Scientist: The target is transmembrane protein 254 from Mytilus: MIIKCQTIQKQKMSDNYFRFPKPVWVCTIGFGLYLLSASTFSPKSIPSFLGPVGRFGAYLGETYPNGIFRLFVATVLIHAAESVYTVYLARERKLSTSATIKWTIQTFIFGFSSFLKLKAYRPKTD
The starting design is a 64-residue minibinder: QSLREIYEIRANGLAAFLAPGMGPPLANFFANLFLFLANLAVPEYEEMAAEEPEEQEEEQEEHN

Here is the predicted structure of the unmutated complex.
């Protein structure tokens, strides 16, 4: 009984630190990812109510399809690289498996806005 | 500083990667946009790194 409690206690002492990006970054990057994806795969589907920004995205997708695809690929690769590094960083900071997964997914979606938040964290354990 | 240098290297690489598909002026536009956004984020990181994470459960004693 006591040994089981100590073992559970040690596992629960794993750092569960996790923070969402600021709402500004969530909105900016989320909108940018939408526009990039729509420009790449479905430029004509971009709603007209998005105004000049939406029209620019459609223009790029129709006029420079190879260029916009390169941007999409670059975005995915940069986010993936940051996600891989996030796994190493979270392990180094001794974060729990759950926190590590959350950070990795968030960094893949939001890139540097998520990655920099984790990089700034200084765990107090030891 | 070193974060800014890393993002500058990434921006230059992005421009070189994009240029065959959309031309150097447009490739440079997206590289500069990336760098602008990254430069907005770096002061946030420096601010967070100078301040400990919000006094979460781990901060038992606040000794000044």
């Amino acid at each position: 009984m006591i040994i089981k409690c100590q073992t559970i206690q040690k596992q629960k002492m794993s750092d569960n630190y996790f923070r969402f990006p600021k709402p500004v970054w969530v909105c900016t990057i989320g909108f940018g990812l939408y526009l990039l994806s729509a420009s790449t795969f479905s430029p004509k589907s971009i709603p007209s109510f998005l105004g000049p920004v939406g029209r620019f995205g459609a223009y790029l997708g129709e006029t420079y399809p190879n260029g916009i695809f390169r941007l999409f690929v670059a975005t995915v690769l940069i986010h993936a690289a940051e996600s891989v590094y996030t796994v190493y960083l979270a392990r180094e900071r001794k974060l729990s498996t759950s926190a590590t997964i959350k950070w990795t997914i968030q960094t893949f979606i939001f890139g540097f806005s998520s990655f920099l938040k984790l990089k700034a964290y200084r765990p107090k354990t030891d | 500083q070193s974060l800014r240098e890393i993002y500058e290297i990434r921006a230059n690489g992005l421009a070189a990667f994009l240029a065959p598909g959309m031309g150097p002026p447009l490739a440079n536009f997206f590289a500069n946009l990336f760098l602008f956004l990254a430069n907005l984020a770096v002061p946030e990181y420096e601010e967070m790194a100078a301040e400990e994470p919000e006094e979460q459960e781990e901060e038992q004693e606040e000794h000044n």
How does it sit on the target?

Colleague: All structures and outcomes here are computed predictions, so real binding may differ. The binder mainly uses its first two helices. Its Phe17, Leu18, Met22, Leu26, Phe29 and Phe30 cover a largely hydrophobic target patch that includes Phe56, Leu60, Tyr64 and Leu71. Its Tyr7, Phe34 and Ala41 gather around target Phe112, while its Leu37 and Leu40 rest on target Trp25. Salt bridges join binder Arg10 to target Glu82 and binder Glu44 to target Lys22.

Scientist: Binder Glu44 also hydrogen-bonds to target Trp25, while Glu52, in a binder loop, has no stable partner. What does Glu44Leu+Glu52His do to affinity?

Colleague: It reduces predicted affinity, so the start remains the incumbent, our best design so far. The candidate has no reliable placement on the target. Losing the polar contacts of Glu44 could be responsible, but the two substitutions aren't separated.

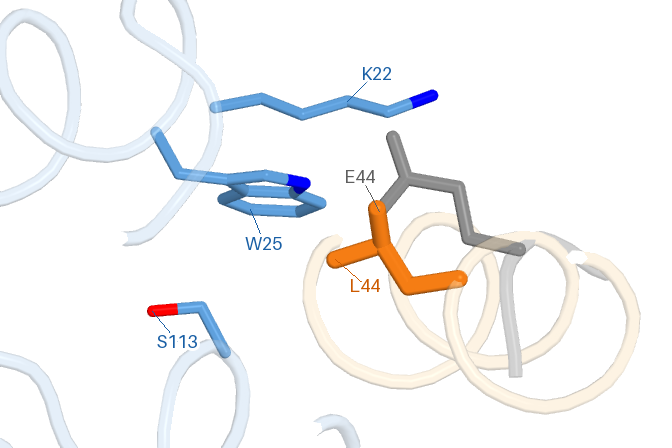
Glu44Leu is shown with the old side chain in gray, the new one in orange, and target Lys22, Trp25 and Ser113 in blue. Only one of the repeated predictions is pictured each time, with dashes for its possible hydrogen bonds; only those that persist from model to model count as bonds in the text.

Scientist: Binder Phe34, on helix 2, lies against target Phe112, and the binder's loop residue Pro53 grazes target Arg122. Is binding lower or higher after Phe34Arg+Pro53Ala?

Colleague: Much lower, by prediction, and the bound arrangement becomes uncertain. Putting a charge into an aromatic cluster is plausibly costly, though removing the proline may contribute.

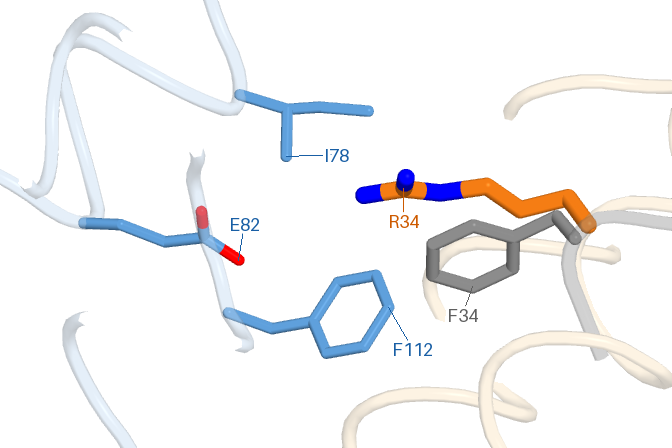
Phe34Arg is shown with target Ile78, Glu82 and Phe112.

Scientist: Phe34Leu alone replaces that same ring beside target Phe112. Is this candidate stronger or weaker than the incumbent?

Colleague: It is predicted to be about on par, and isn't kept. Leucine makes no consistent target contact, which suggests the ring is dispensable if the position stays hydrophobic.

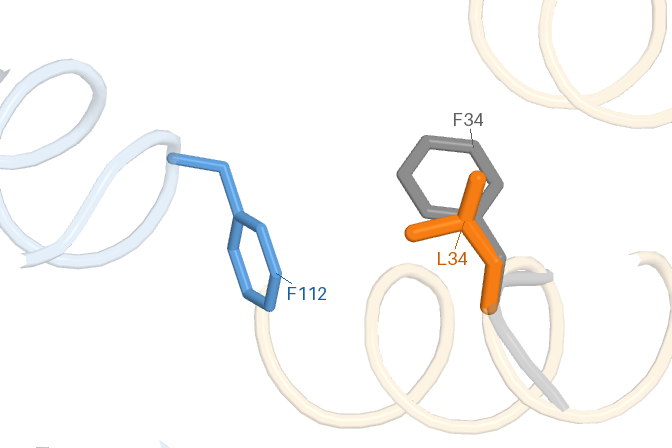
Phe34Leu is shown with target Phe112.

Scientist: Suppose we introduce Arg10Lys+Glu52Gln, changing the helix 1 partner of target Glu82 and the unengaged loop glutamate. What happens to binding?

Colleague: It is expected to improve greatly, and this becomes the incumbent. Lys10 only brushes target Glu82, and Gln52 only brushes target Arg122. Such light contacts don't explain the gain or tell us which substitution supplies it.

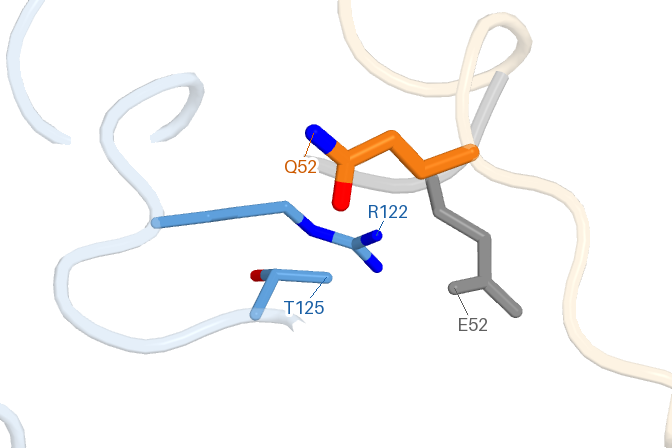
Glu52Gln is shown with target Arg122 and Thr125, with the old binder laid onto the new pose.

Scientist: Binder Glu44, on helix 2, still forms its salt bridge with target Lys22. What does Glu44Lys do to affinity?

Colleague: It sharply reduces computed affinity. The new lysine finds no lasting partner, and binder Phe34 and Met48 lose their respective contacts with target Phe112 and Ala120. Turning attraction into repulsion probably loosens this stretch of the helix.

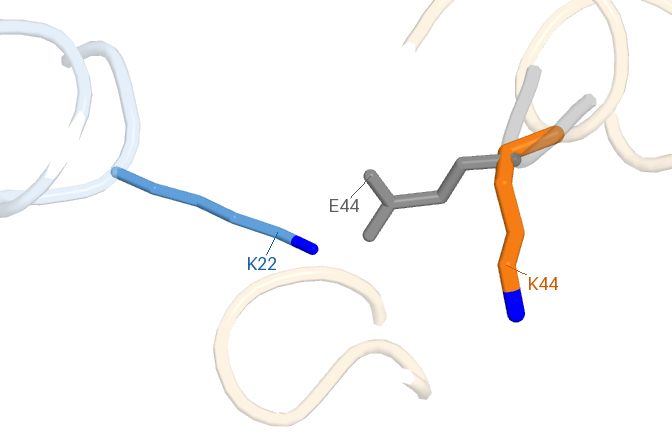
Glu44Lys is shown with target Lys22.

Scientist: Binder Ala38, also on helix 2, only just reaches target Phe112. Is binding lower or higher after Ala38Ile?

Colleague: Lower, as modelled. Isoleucine does settle against target Phe112, but binder Tyr7 and Phe34 both lose their hold on that ring. The branched side chain seems to crowd out its aromatic neighbours.

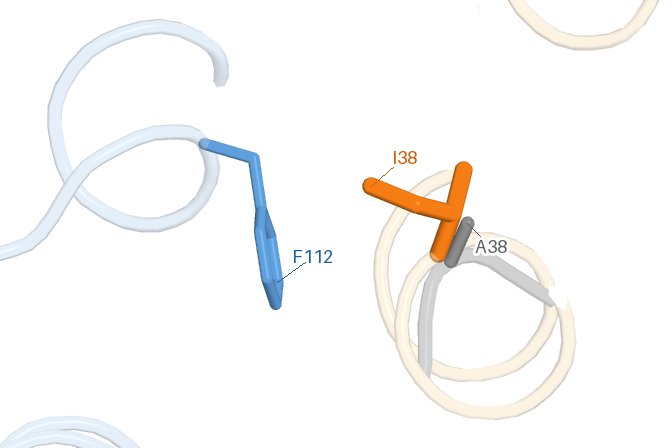
Ala38Ile is shown with target Phe112.

Scientist: Back to binder Phe34, resting on target Phe112. Is the Phe34Tyr candidate stronger or weaker than the incumbent?

Colleague: Stronger in the prediction, so Tyr34 joins Lys10 and Gln52 in the incumbent. Tyrosine keeps the contact with target Phe112. Its hydroxyl may suit a partly polar edge of the cluster without bringing a charge, but no new hydrogen bond appears to account for the gain.

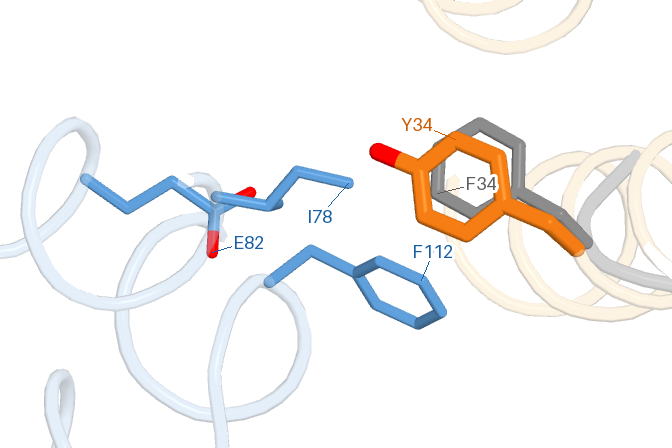
Phe34Tyr is shown with target Ile78, Glu82 and Phe112.

Scientist: Binder Leu26, early in helix 2, nestles against target Leu60 and Tyr64. What would happen with Leu26Glu?

Colleague: Binding would be expected to weaken. Glutamate still touches target Tyr64 and even hydrogen-bonds to it, but gives up target Leu60. That bond probably can't repay the cost of placing a charge on a greasy surface.

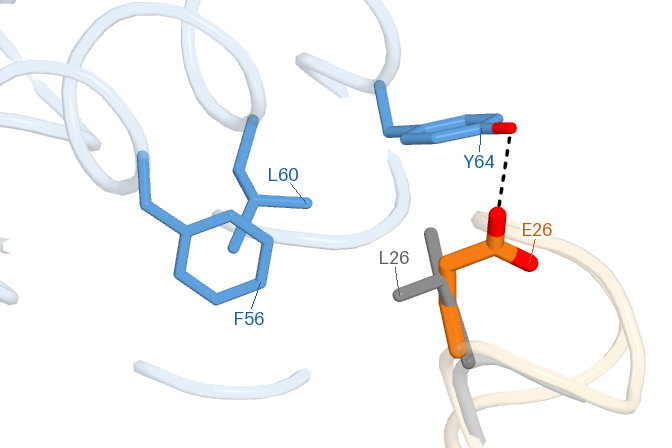
Leu26Glu is shown with target Phe56, Leu60 and Tyr64.

Scientist: And what does Leu26Met, replacing the same leucine against those two target residues, do to affinity?

Colleague: It leaves predicted affinity about the same, so leucine stays. Methionine holds target Leu60 but not Tyr64. Together with the glutamate result, this suggests that hydrophobic character matters more here than touching the tyrosine.

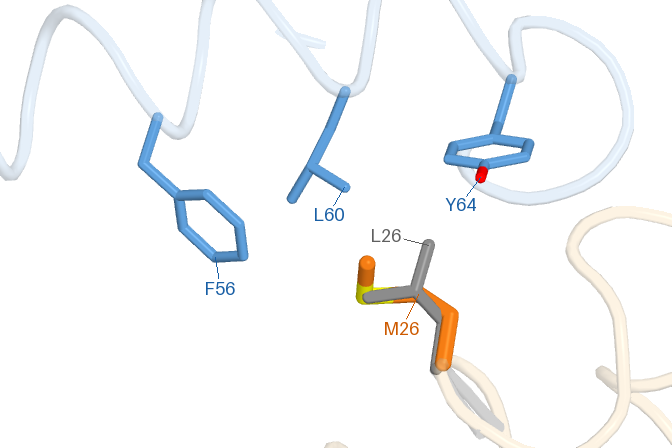
Leu26Met is shown with target Phe56, Leu60 and Tyr64.

Scientist: Binder Tyr7 meets target Phe112 from helix 1. Is binding lower or higher after Tyr7Lys?

Colleague: Predicted binding is far lower, with no dependable pose to inspect. A flexible, charged lysine is presumably a poor replacement for a broad ring against phenylalanine.

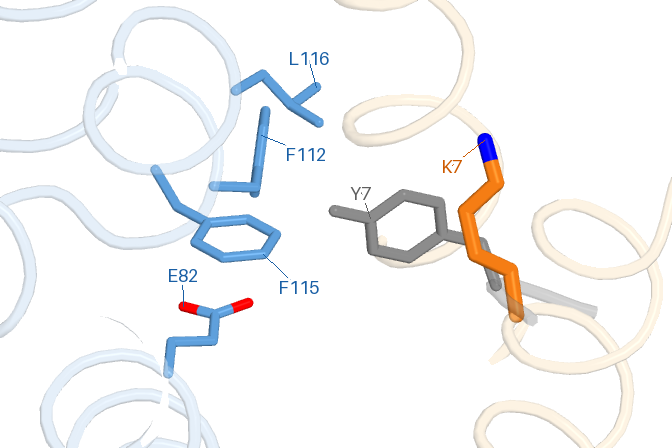
Tyr7Lys is shown with target Glu82, Phe112, Phe115 and Leu116.

Scientist: In the current incumbent, binder Lys10 forms a salt bridge with target Glu82. Does Lys10Arg, restoring the starting residue, make a stronger or weaker binder?

Colleague: A stronger one, as computed, and it becomes the incumbent. Arginine bridges to the same glutamate, so the pairing alone doesn't explain the difference, though its broader charged group may fit better. This hints that Glu52Gln drove the earlier joint gain, but Tyr34 has arrived since, so the comparison isn't clean.

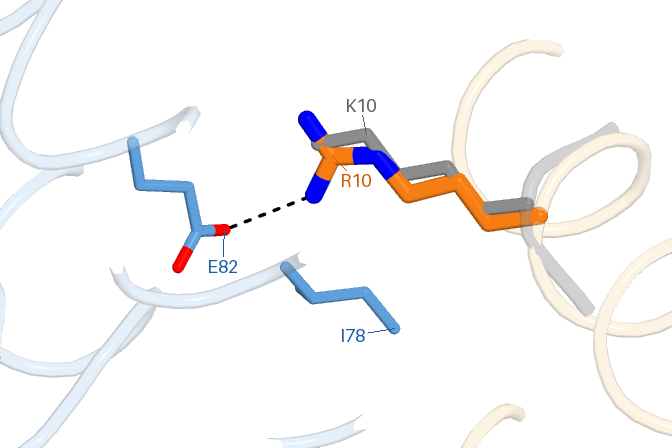
Lys10Arg is shown with target Ile78 and Glu82.

Scientist: Neither binder Glu8 on helix 1 nor Pro43 on helix 2 consistently touches the target. Suppose we introduce Glu8Arg+Pro43Glu. What happens?

Colleague: Predicted binding improves, and both substitutions enter the incumbent. The new residues don't engage the target either, so contacts offer no explanation. Replacing a helical proline might steady the fold, or the rearranged surface charges might help, but neither substitution can be credited alone.

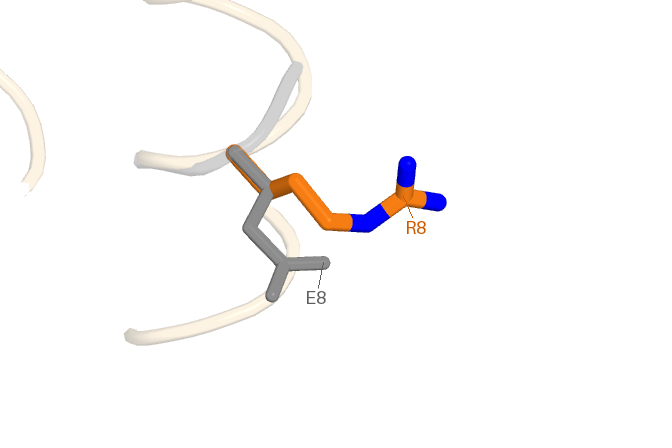
Glu8Arg is shown with no target residue close enough to be drawn.

Scientist: On binder helix 2, Phe30 sits among target Phe56, Leu60 and Leu71, while Val42 skims target Leu116. What does Phe30Tyr+Val42Ile do to affinity?

Colleague: It lowers modelled affinity. Tyr30 keeps both target leucines but loses Phe56, and Ile42 still only skims its neighbour. Binder Tyr7 gains a hydrogen bond to target Glu82, apparently too little to compensate. A hydroxyl may be unwelcome in the hydrophobic patch, although the isoleucine could share the blame.

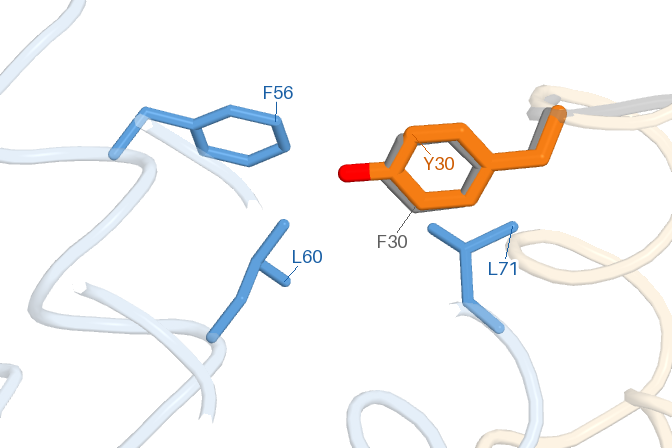
Phe30Tyr is shown with target Phe56, Leu60 and Leu71.

Scientist: Late in helix 2, binder Tyr45 lies across target Leu116, Lys119 and Ala120, and binder Met48 across target Lys117 and Ala120. Is binding lower or higher after Tyr45Arg+Met48Gln?

Colleague: Lower, according to the prediction. Those contacts survive, Gln48 adds hydrogen bonds to the side chain and backbone of target Lys117, and binder Gln52 reaches target Tyr121. However, Arg45 puts a positive charge close to target Lys119. That repulsion may outweigh the additions, though its effect isn't isolated.

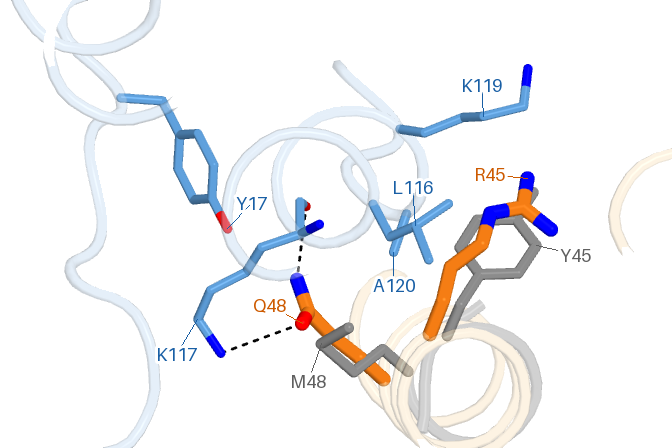
Tyr45Arg+Met48Gln is shown with target Tyr17, Leu116, Lys117, Lys119 and Ala120.

Scientist: Binder Arg10 is paired with target Glu82. Is the Arg10Ile candidate stronger or weaker than the incumbent?

Colleague: Neither: they are predicted to be roughly level, and arginine stays. Isoleucine leans on target Ile78 instead, so a hydrophobic contact seems able to stand in for the salt bridge.

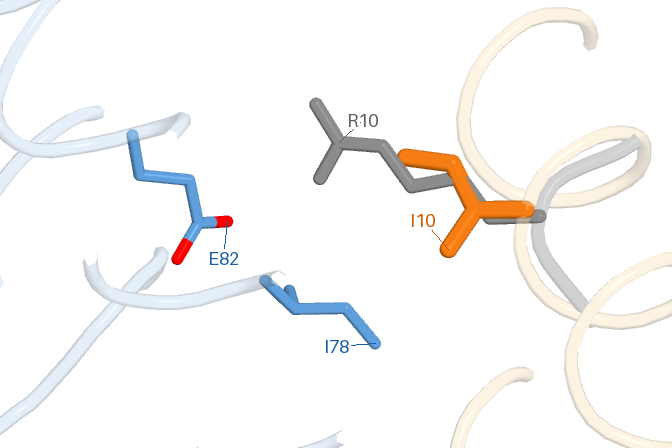
Arg10Ile is shown with target Ile78 and Glu82.

Scientist: Suppose we take Arg10Ile+Met48Glu, changing both that partner of target Glu82 and the methionine on target Lys117 and Ala120. What happens to binding?

Colleague: Little change is expected, and the incumbent stands. Ile10 again meets target Ile78, while Glu48 forms a salt bridge with target Lys117 and leaves Ala120. Since Arg10Ile alone is about neutral, the new charge pair probably just offsets the lost packing.

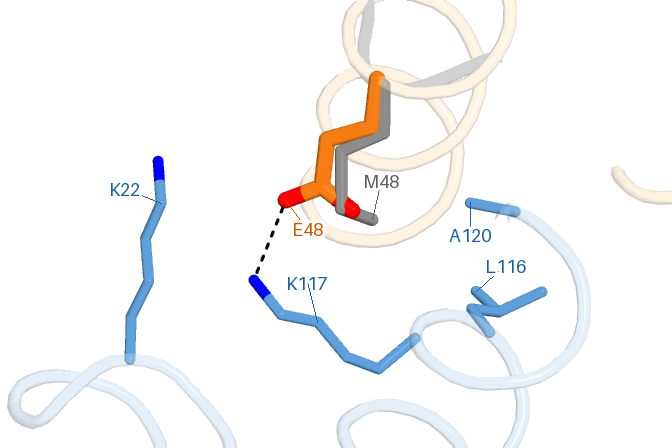
Met48Glu is shown with target Lys22, Leu116, Lys117 and Ala120.

Scientist: Binder Gly21, near the end of helix 1, shares a backbone hydrogen bond with target Gly67. What does Gly21Glu do to affinity?

Colleague: Computed affinity is essentially unchanged, so glycine stays. Glutamate lies along target Asn66, Gly67 and Arg70, but the backbone bond disappears and binder Pro20 comes away from target Arg70. The gains and losses appear to cancel.

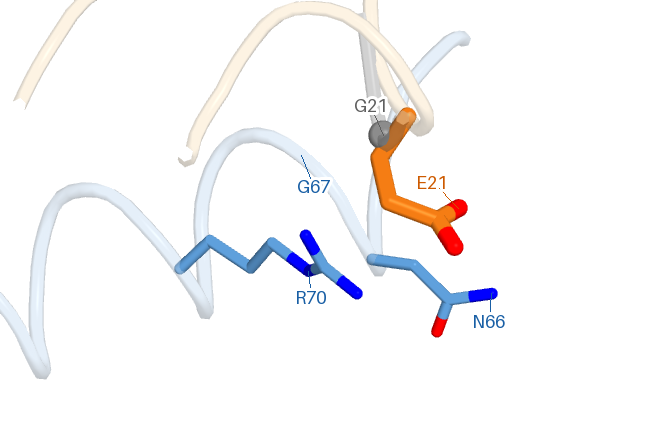
Gly21Glu is shown with target Asn66, Gly67 and Arg70.

Scientist: Which design comes out best overall?

Colleague: The one carrying Glu8Arg+Phe34Tyr+Pro43Glu+Glu52Gln. It is predicted to bind far better than the start, with a confidently modelled interface. Its sequence is: QSLREIYRIRANGLAAFLAPGMGPPLANFFANLYLFLANLAVEEYEEMAAEQPEEQEEEQEEHN

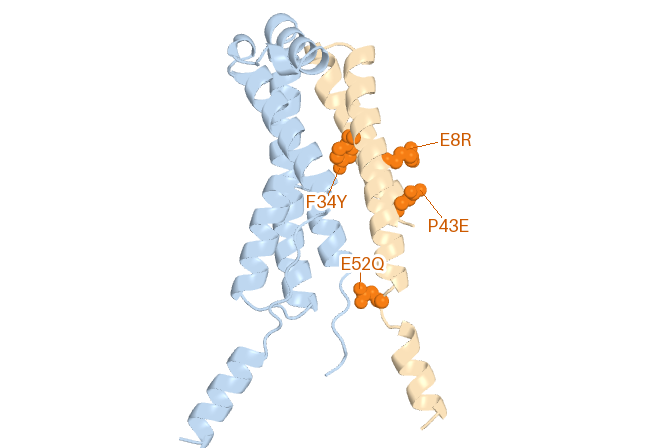
The whole final complex is shown with the target in pale blue, the binder in pale orange, and side chains that differ from the start as orange spheres.

Scientist: So what does this target want from a binder?

Colleague: The predictions favor hydrophobic coverage of two areas. Around target Phe112, they favor an aromatic residue at binder position 7, a small one at 38, and tyrosine at 34, where phenylalanine and leucine are workable. Around target Leu60, they favor leucine or methionine at binder position 26 and probably phenylalanine at 30.

Toward the edges, they favor glutamate at binder position 44, facing target Lys22, and arginine or isoleucine at 10, reaching target Glu82 or Ile78 respectively. Binder Tyr45 is best retained, while position 48 appears to accept methionine or glutamate. Binder Gln52 and the combination of Arg8 and Glu43 accompany gains that the contacts don't explain.

They disfavor charges in the hydrophobic areas, extra bulk at binder position 38, and positive side chains facing target Lys22 or, less certainly, Lys119. An added hydrogen bond is no guarantee of better predicted binding when it comes with lost packing or a charge clash.